The target was a DUF2750 domain-containing protein from Saccharospirillaceae.

Target sequence: MTNPMTADEQQAIVQLSAEERFEYFLEQAVATGCVWTLRGDDGGVLMSAEGKECMPVWPSEAFAATWAVDDWADCAPFMIDLDAWMQRWLPGMQTDGLSVVVFPDDAEEGLVLRPKELKKAMQETQQG

Starting nanobody, numbered sequentially along the chain: QVQLVESGGGPVEAGGSLRLSCAASGRILIMYLLAWFRQAPGKEREFLSVLDPFLGDTSIADSVKGRFTMSRDPAKITVYLQMNGLKPEDTAVYYCAAGLMESDELSITESEVRDWGQGTQVTVSS

All structures here were modeled, and every effect on binding is a prediction rather than a measurement.

The first candidate combined L29I and I30E in CDR1 with D57E in CDR2. Leu29 had rested against the target's Asp42, and Asp57 had formed a salt bridge with its Arg88. Ile30 had made a backbone hydrogen bond with the target's Gly44 while lying against Leu46 and Trp89. The candidate scored far below the starting design and had no reliable docked structure. Placing a charge in the greasy site at position 30 may have been costly, though any of the substitutions could have contributed.

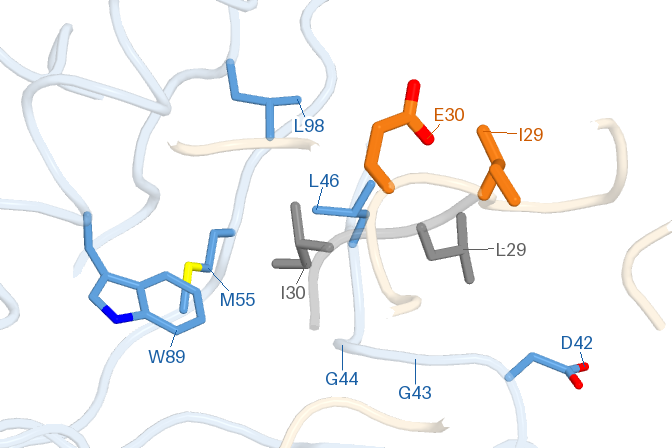
I30E and L29I overlaid on the earlier pose near target Asp42, Leu46 and Trp89, with old side chains gray, new ones orange and target residues blue. Here and below, any dashes link polar atoms that lie close in one sampled model; the text counts only contacts that most of the models share.

L55F and D57S both altered CDR2, where Leu55 had nestled against the target's Arg88, Trp89 and Gly92 and Asp57 had paired with Arg88. Together they were predicted to diminish binding greatly, and the binder's placement became uncertain. Serine cannot form a salt bridge, and phenylalanine may have been too bulky against the target's helix.

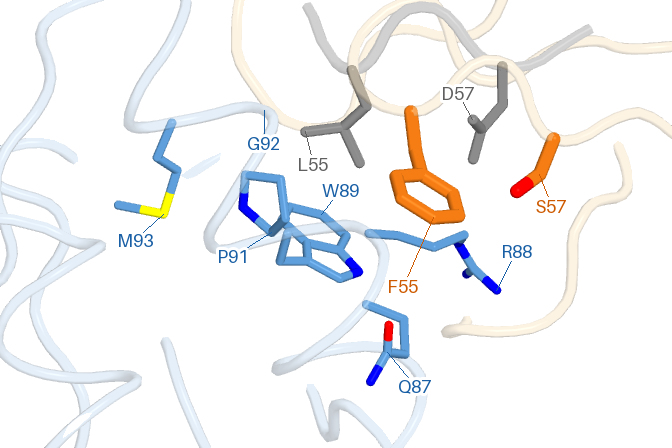
L55F and D57S beside target Arg88, Trp89 and Gly92.

Next, D57E was tested alone, lengthening the acidic side chain that met the target's Arg88. It came out behind in the prediction, without a dependable pose. Since the charge was preserved, the pairing probably depended on aspartate's shorter reach.

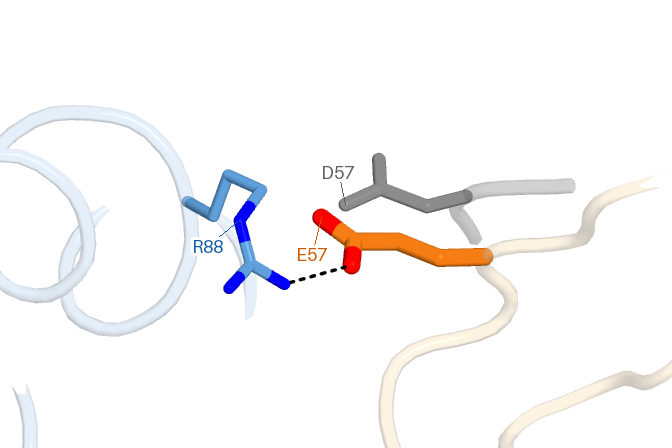
D57E beside target Arg88.

In CDR3, L100R replaced a leucine that had touched the target's Gly43. The substitution was computed to be unfavorable. The arginine gained a salt bridge with the target's Asp41 and a hydrogen bond to the Gly40 backbone, but it also pressed against Arg39. Repulsion between the two positive charges may have outweighed the new bonds.

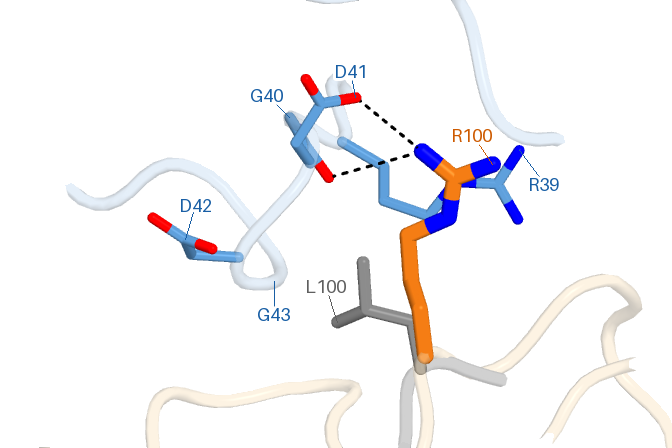
L100R with the target loop from Arg39 to Gly43.

Another candidate paired F54Y with L100H. In CDR2, Phe54 had contacted the target's Asp96 and Leu98, while Leu100 had met its Gly43. The pair scored well below the starting design, and no trustworthy complex emerged. Both substitutions added polar groups to nonpolar contacts, which may have cost more in lost hydration than the interface repaid.

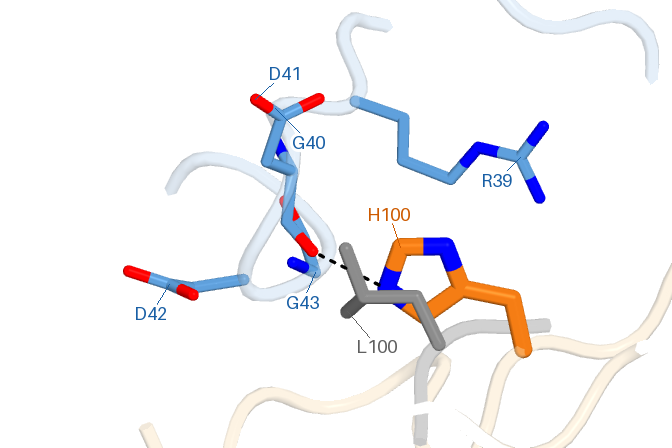
L100H near target Arg39, Asp41 and Gly43.

L55Y, M101N and D104Y followed. Leu55 had sat on the target's helix around Trp89. In CDR3, Met101 had lain against the target's Phe78 and Trp89 and bonded through its backbone to Arg39, while Asp104 had hydrogen-bonded to the target's Asp81 backbone and, through its own backbone, to Arg88. The combination was computed to be strongly unfavorable, leaving the binding mode unresolved. Asparagine would cover aromatic rings poorly, and the tyrosines may have crowded the interface.

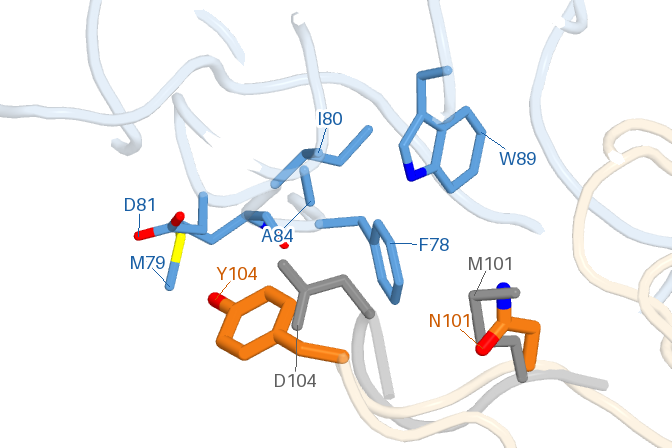
D104Y and M101N overlaid on the earlier pose near target Phe78, Asp81 and Trp89.

The substitutions L55E, L100T and E102Y affected two leucine contacts, with the target's Trp89 helix and Gly43, and the CDR3 salt bridge from Glu102 to the target's Arg39. This candidate came out far behind in the prediction and could not be placed with confidence. Losing an ion pair while putting charge on a largely nonpolar patch was a plausible cause.

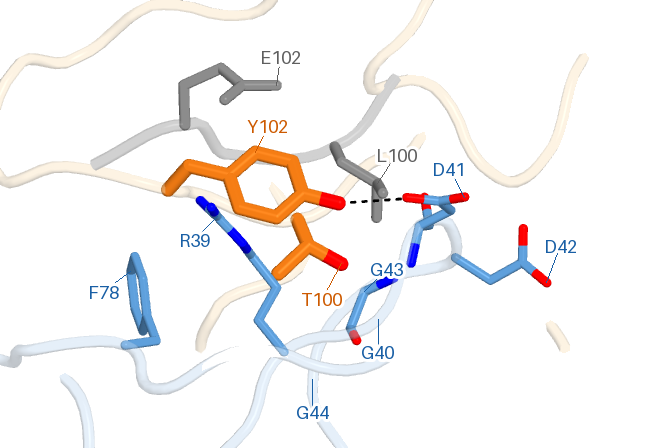
E102Y and L100T near target Arg39, Gly43 and Phe78.

D104G removed the CDR3 side chain that had hydrogen-bonded to the backbone of the target's Asp81. It was predicted to boost binding greatly, and this candidate became the working design. The backbone of Gly104 bonded to both Arg88 and Trp89 of the target, although the binder's Phe54 loosened its contact with Asp96. Glycine probably let the loop settle closer while removing a negative charge from beside the acidic Asp81.

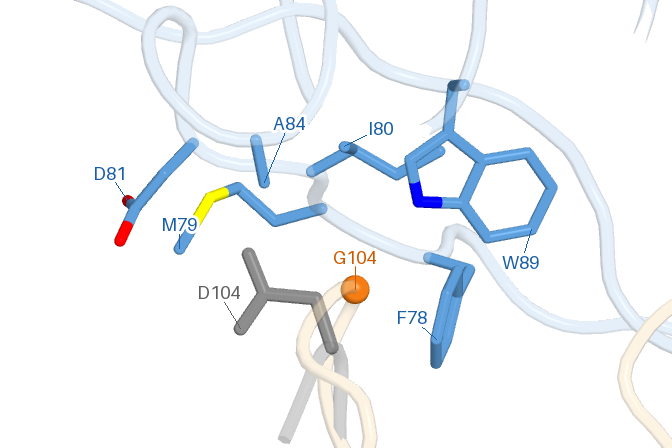
D104G near target Phe78, Asp81 and Trp89.

With Gly104 in place, F54D and M101S were tried. Phe54 now only grazed the target's Gly92 and Asp96, whereas Met101 still covered its Phe78 and Trp89. The candidate scored far below the working design, with no credible pose. Serine would leave those rings exposed, and the new aspartate may have repelled Asp96.

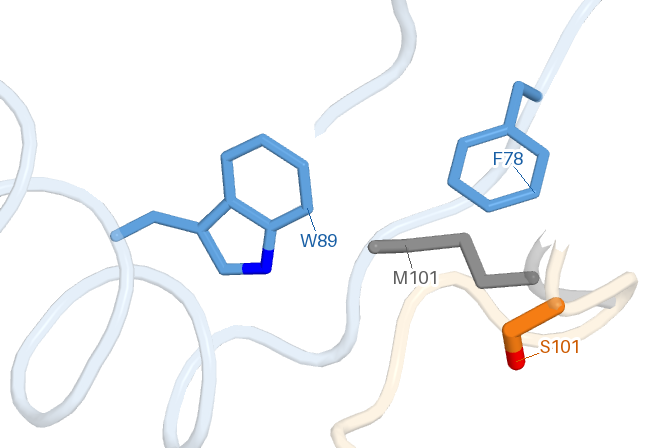
M101S overlaid on the earlier pose beside target Phe78 and Trp89.

R27D, L29N and F54N came as a group. Arg27 in CDR1 had no consistent partner, Leu29 had leaned on the target's Asp42 and Gly43, and Phe54 had skimmed its Gly92 and Asp96. The group came out ahead in the prediction, and all three joined the working design. Asn29 added a hydrogen bond to the target's Asp42 backbone, while Asp27 stayed out of steady contact and Asn54 remained peripheral. An amide may suit that polar loop, but no candidate isolated its effect.

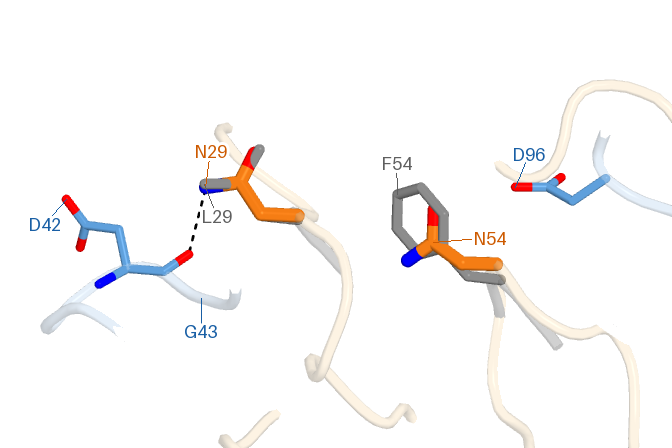
L29N and F54N with target Asp42, Gly43 and Asp96.

L55F, D57Y and the CDR3 substitution L106D changed three residues that had all contacted the target's Arg88, with Leu55 also reaching Trp89, Gly92 and Met93. They were predicted to diminish binding sharply, and the complex was poorly defined. The new aspartate apparently could not make up for a lost salt bridge and disturbed packing.

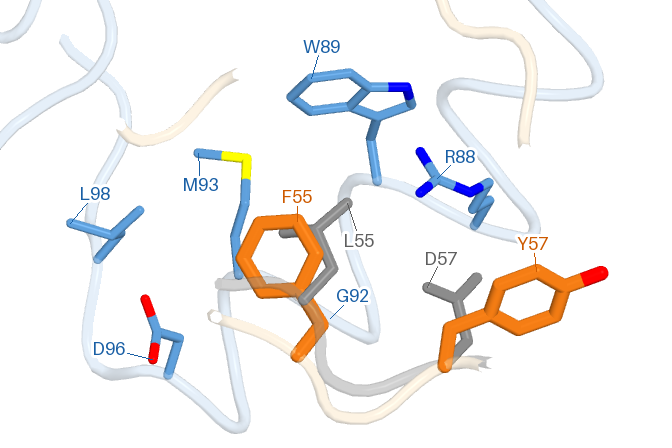
L55F and D57Y overlaid on the earlier pose near target Arg88, Trp89 and Met93.

In CDR1, I30T and M31V shortened two neighbors. Ile30 had touched the target's Gly44, Leu46 and Trp89, and Met31 had spanned its Arg39, Gly44, Phe78 and Trp89. The result was computed to be highly unfavorable and lacked a reliable pose. The smaller side chains likely left this hydrophobic surface underfilled.

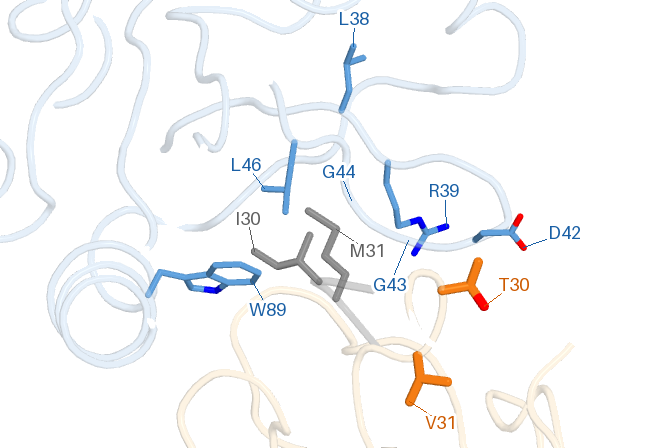
M31V and I30T overlaid on the earlier pose near target Gly44, Leu46 and Trp89.

A further candidate carried I30S, L100Y and R114A. Ile30 had occupied the site by the target's Leu46 and Trp89, Leu100 had brushed its loop from Arg39 to Gly43, and Arg114 in CDR3 had hydrogen-bonded to its Asp41 backbone. The candidate scored far below the working design, its orientation uncertain. Giving up both nonpolar packing and a hydrogen bond could account for that.

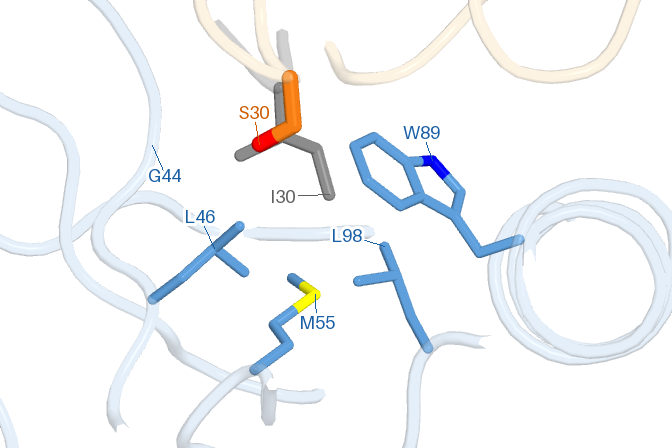
I30S overlaid on the earlier pose near target Leu46, Met55 and Trp89.

Y32E, D57E and G104L were then combined. Tyr32 in CDR1 had rested on the target's Asp42 and Gly43, Asp57 had paired with its Arg88, and Gly104 had made backbone bonds to Arg88 and Trp89. The set came out far behind in the prediction. Glu32 had no steady partner, and Glu57 lost the salt bridge. Leu104 touched the target's Phe78, Ile80 and Asp81 but gave up glycine's bonds, and the binder's Ile30 slipped off Gly44 and Leu46. The new packing seemed to come at the price of a shifted binder.

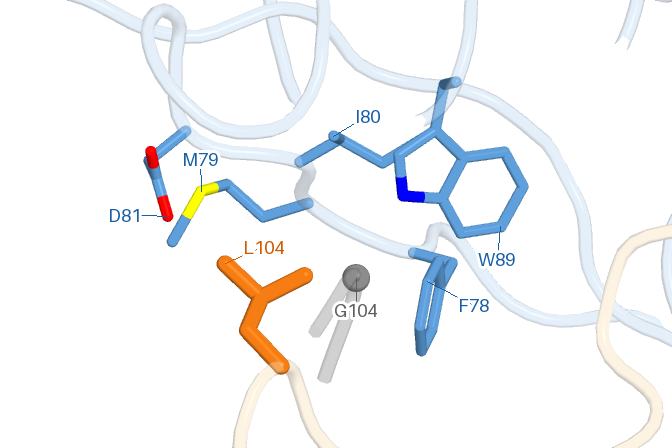
G104L near target Phe78, Ile80, Asp81 and Trp89.

I30F enlarged the residue lying on the target's Gly44, Leu46 and Trp89, while N54F restored phenylalanine where asparagine had only skimmed its Gly92 and Asp96. The pair was computed to be favorable and was carried into the working design. Phe30 kept the backbone bond and earlier packing and also reached the target's Met55 and Leu98, whereas Phe54 made only glancing contact. Fuller occupation of the hydrophobic pocket was the likelier explanation, although neither substitution was tested alone.

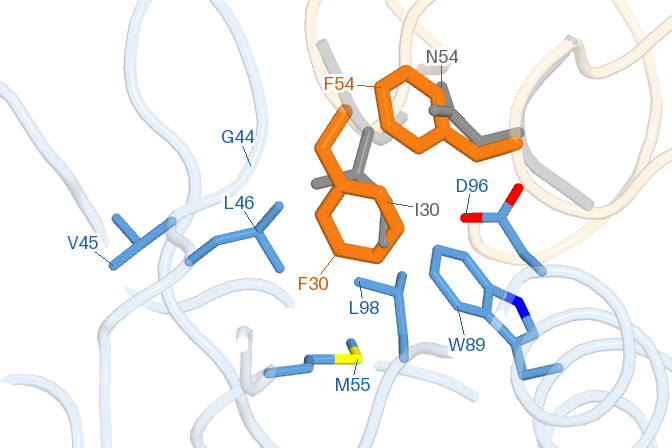
I30F and N54F with target Leu46, Met55, Trp89, Asp96 and Leu98.

F30Y added a hydroxyl to the ring in that pocket, and S103M lengthened a CDR3 residue that had grazed the target's Phe78. This candidate scored far below the working design. Tyr30 bonded to the target's Val45 backbone but lost the Gly44 backbone bond and the Leu98 contact, while Met103 engaged the target only faintly. The binder's Asn29 also lost its bond to Asp42. Accommodating the hydroxyl may have displaced CDR1, though the methionine could have shared responsibility.

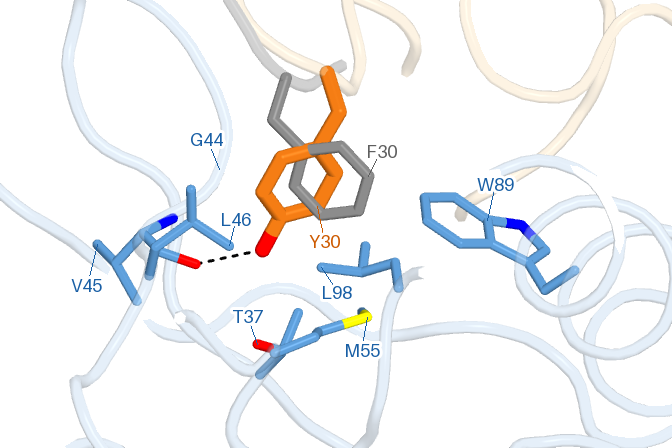
F30Y among target Gly44, Val45, Leu46, Trp89 and Leu98.

L100S shrank a leucine that by then lay against the target's Arg39, Asp41 and Gly43. It was predicted to diminish binding. Serine made only light contact with that loop. Taken with the arginine result, this suggested that position 100 needed enough bulk to cover the loop without bringing a positive charge.

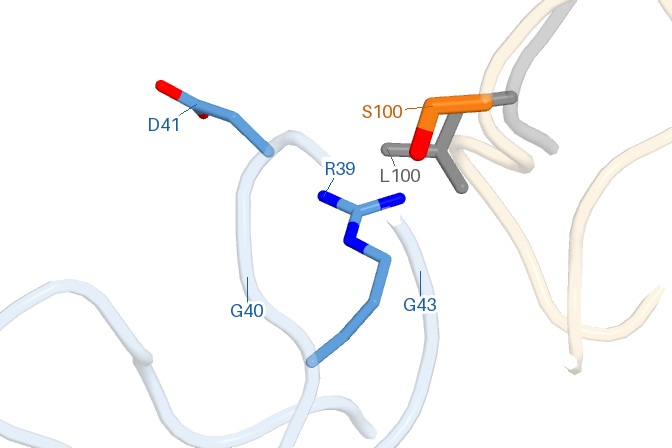
L100S near target Arg39, Asp41 and Gly43.

The best design overall carried R27D, L29N, I30F and D104G. It scored far above the starting nanobody and had a confidently modeled interface.

Final sequence: QVQLVESGGGPVEAGGSLRLSCAASGDINFMYLLAWFRQAPGKEREFLSVLDPFLGDTSIADSVKGRFTMSRDPAKITVYLQMNGLKPEDTAVYYCAAGLMESGELSITESEVRDWGQGTQVTVSS

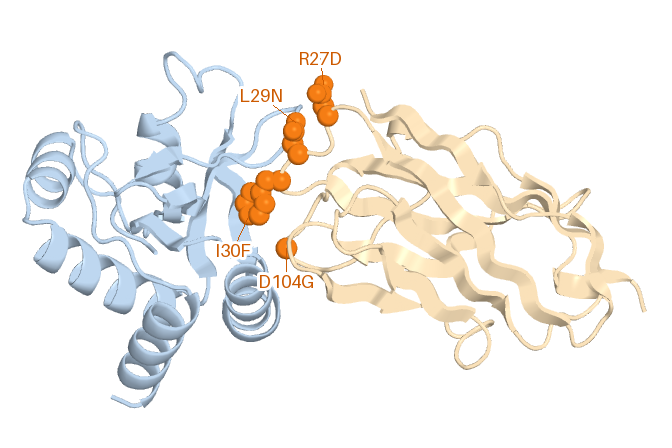
The final complex, with the target pale blue, the binder pale orange and side chains that differ from the start shown as orange spheres.

The predictions favored hydrophobic coverage around the target's Trp89, supplied by the binder's Phe30, Met31, Leu55 and Met101, with Phe30 filling the pocket lined by the target's Leu46, Met55 and Leu98. Around this core, the preferred design set acids against the target's arginines: Asp52 and Asp57 against Arg88, and Glu102 against Arg39. Along the target's loop from Asp41 to Gly43, it used Leu100 for packing and Asn29 and Arg114 for hydrogen bonds to the backbone. The clearest single gain came from glycine at binder position 104, where backbone bonding appeared to matter more than any side chain tried.

The predictions argued against lengthening the binder's Asp57 and against arginine or serine at position 100. With less certainty, because the substitutions came in groups, they also disfavored smaller or more polar residues at binder positions 30, 31 and 101, aromatic or acidic ones at 55, and bulky ones at 104.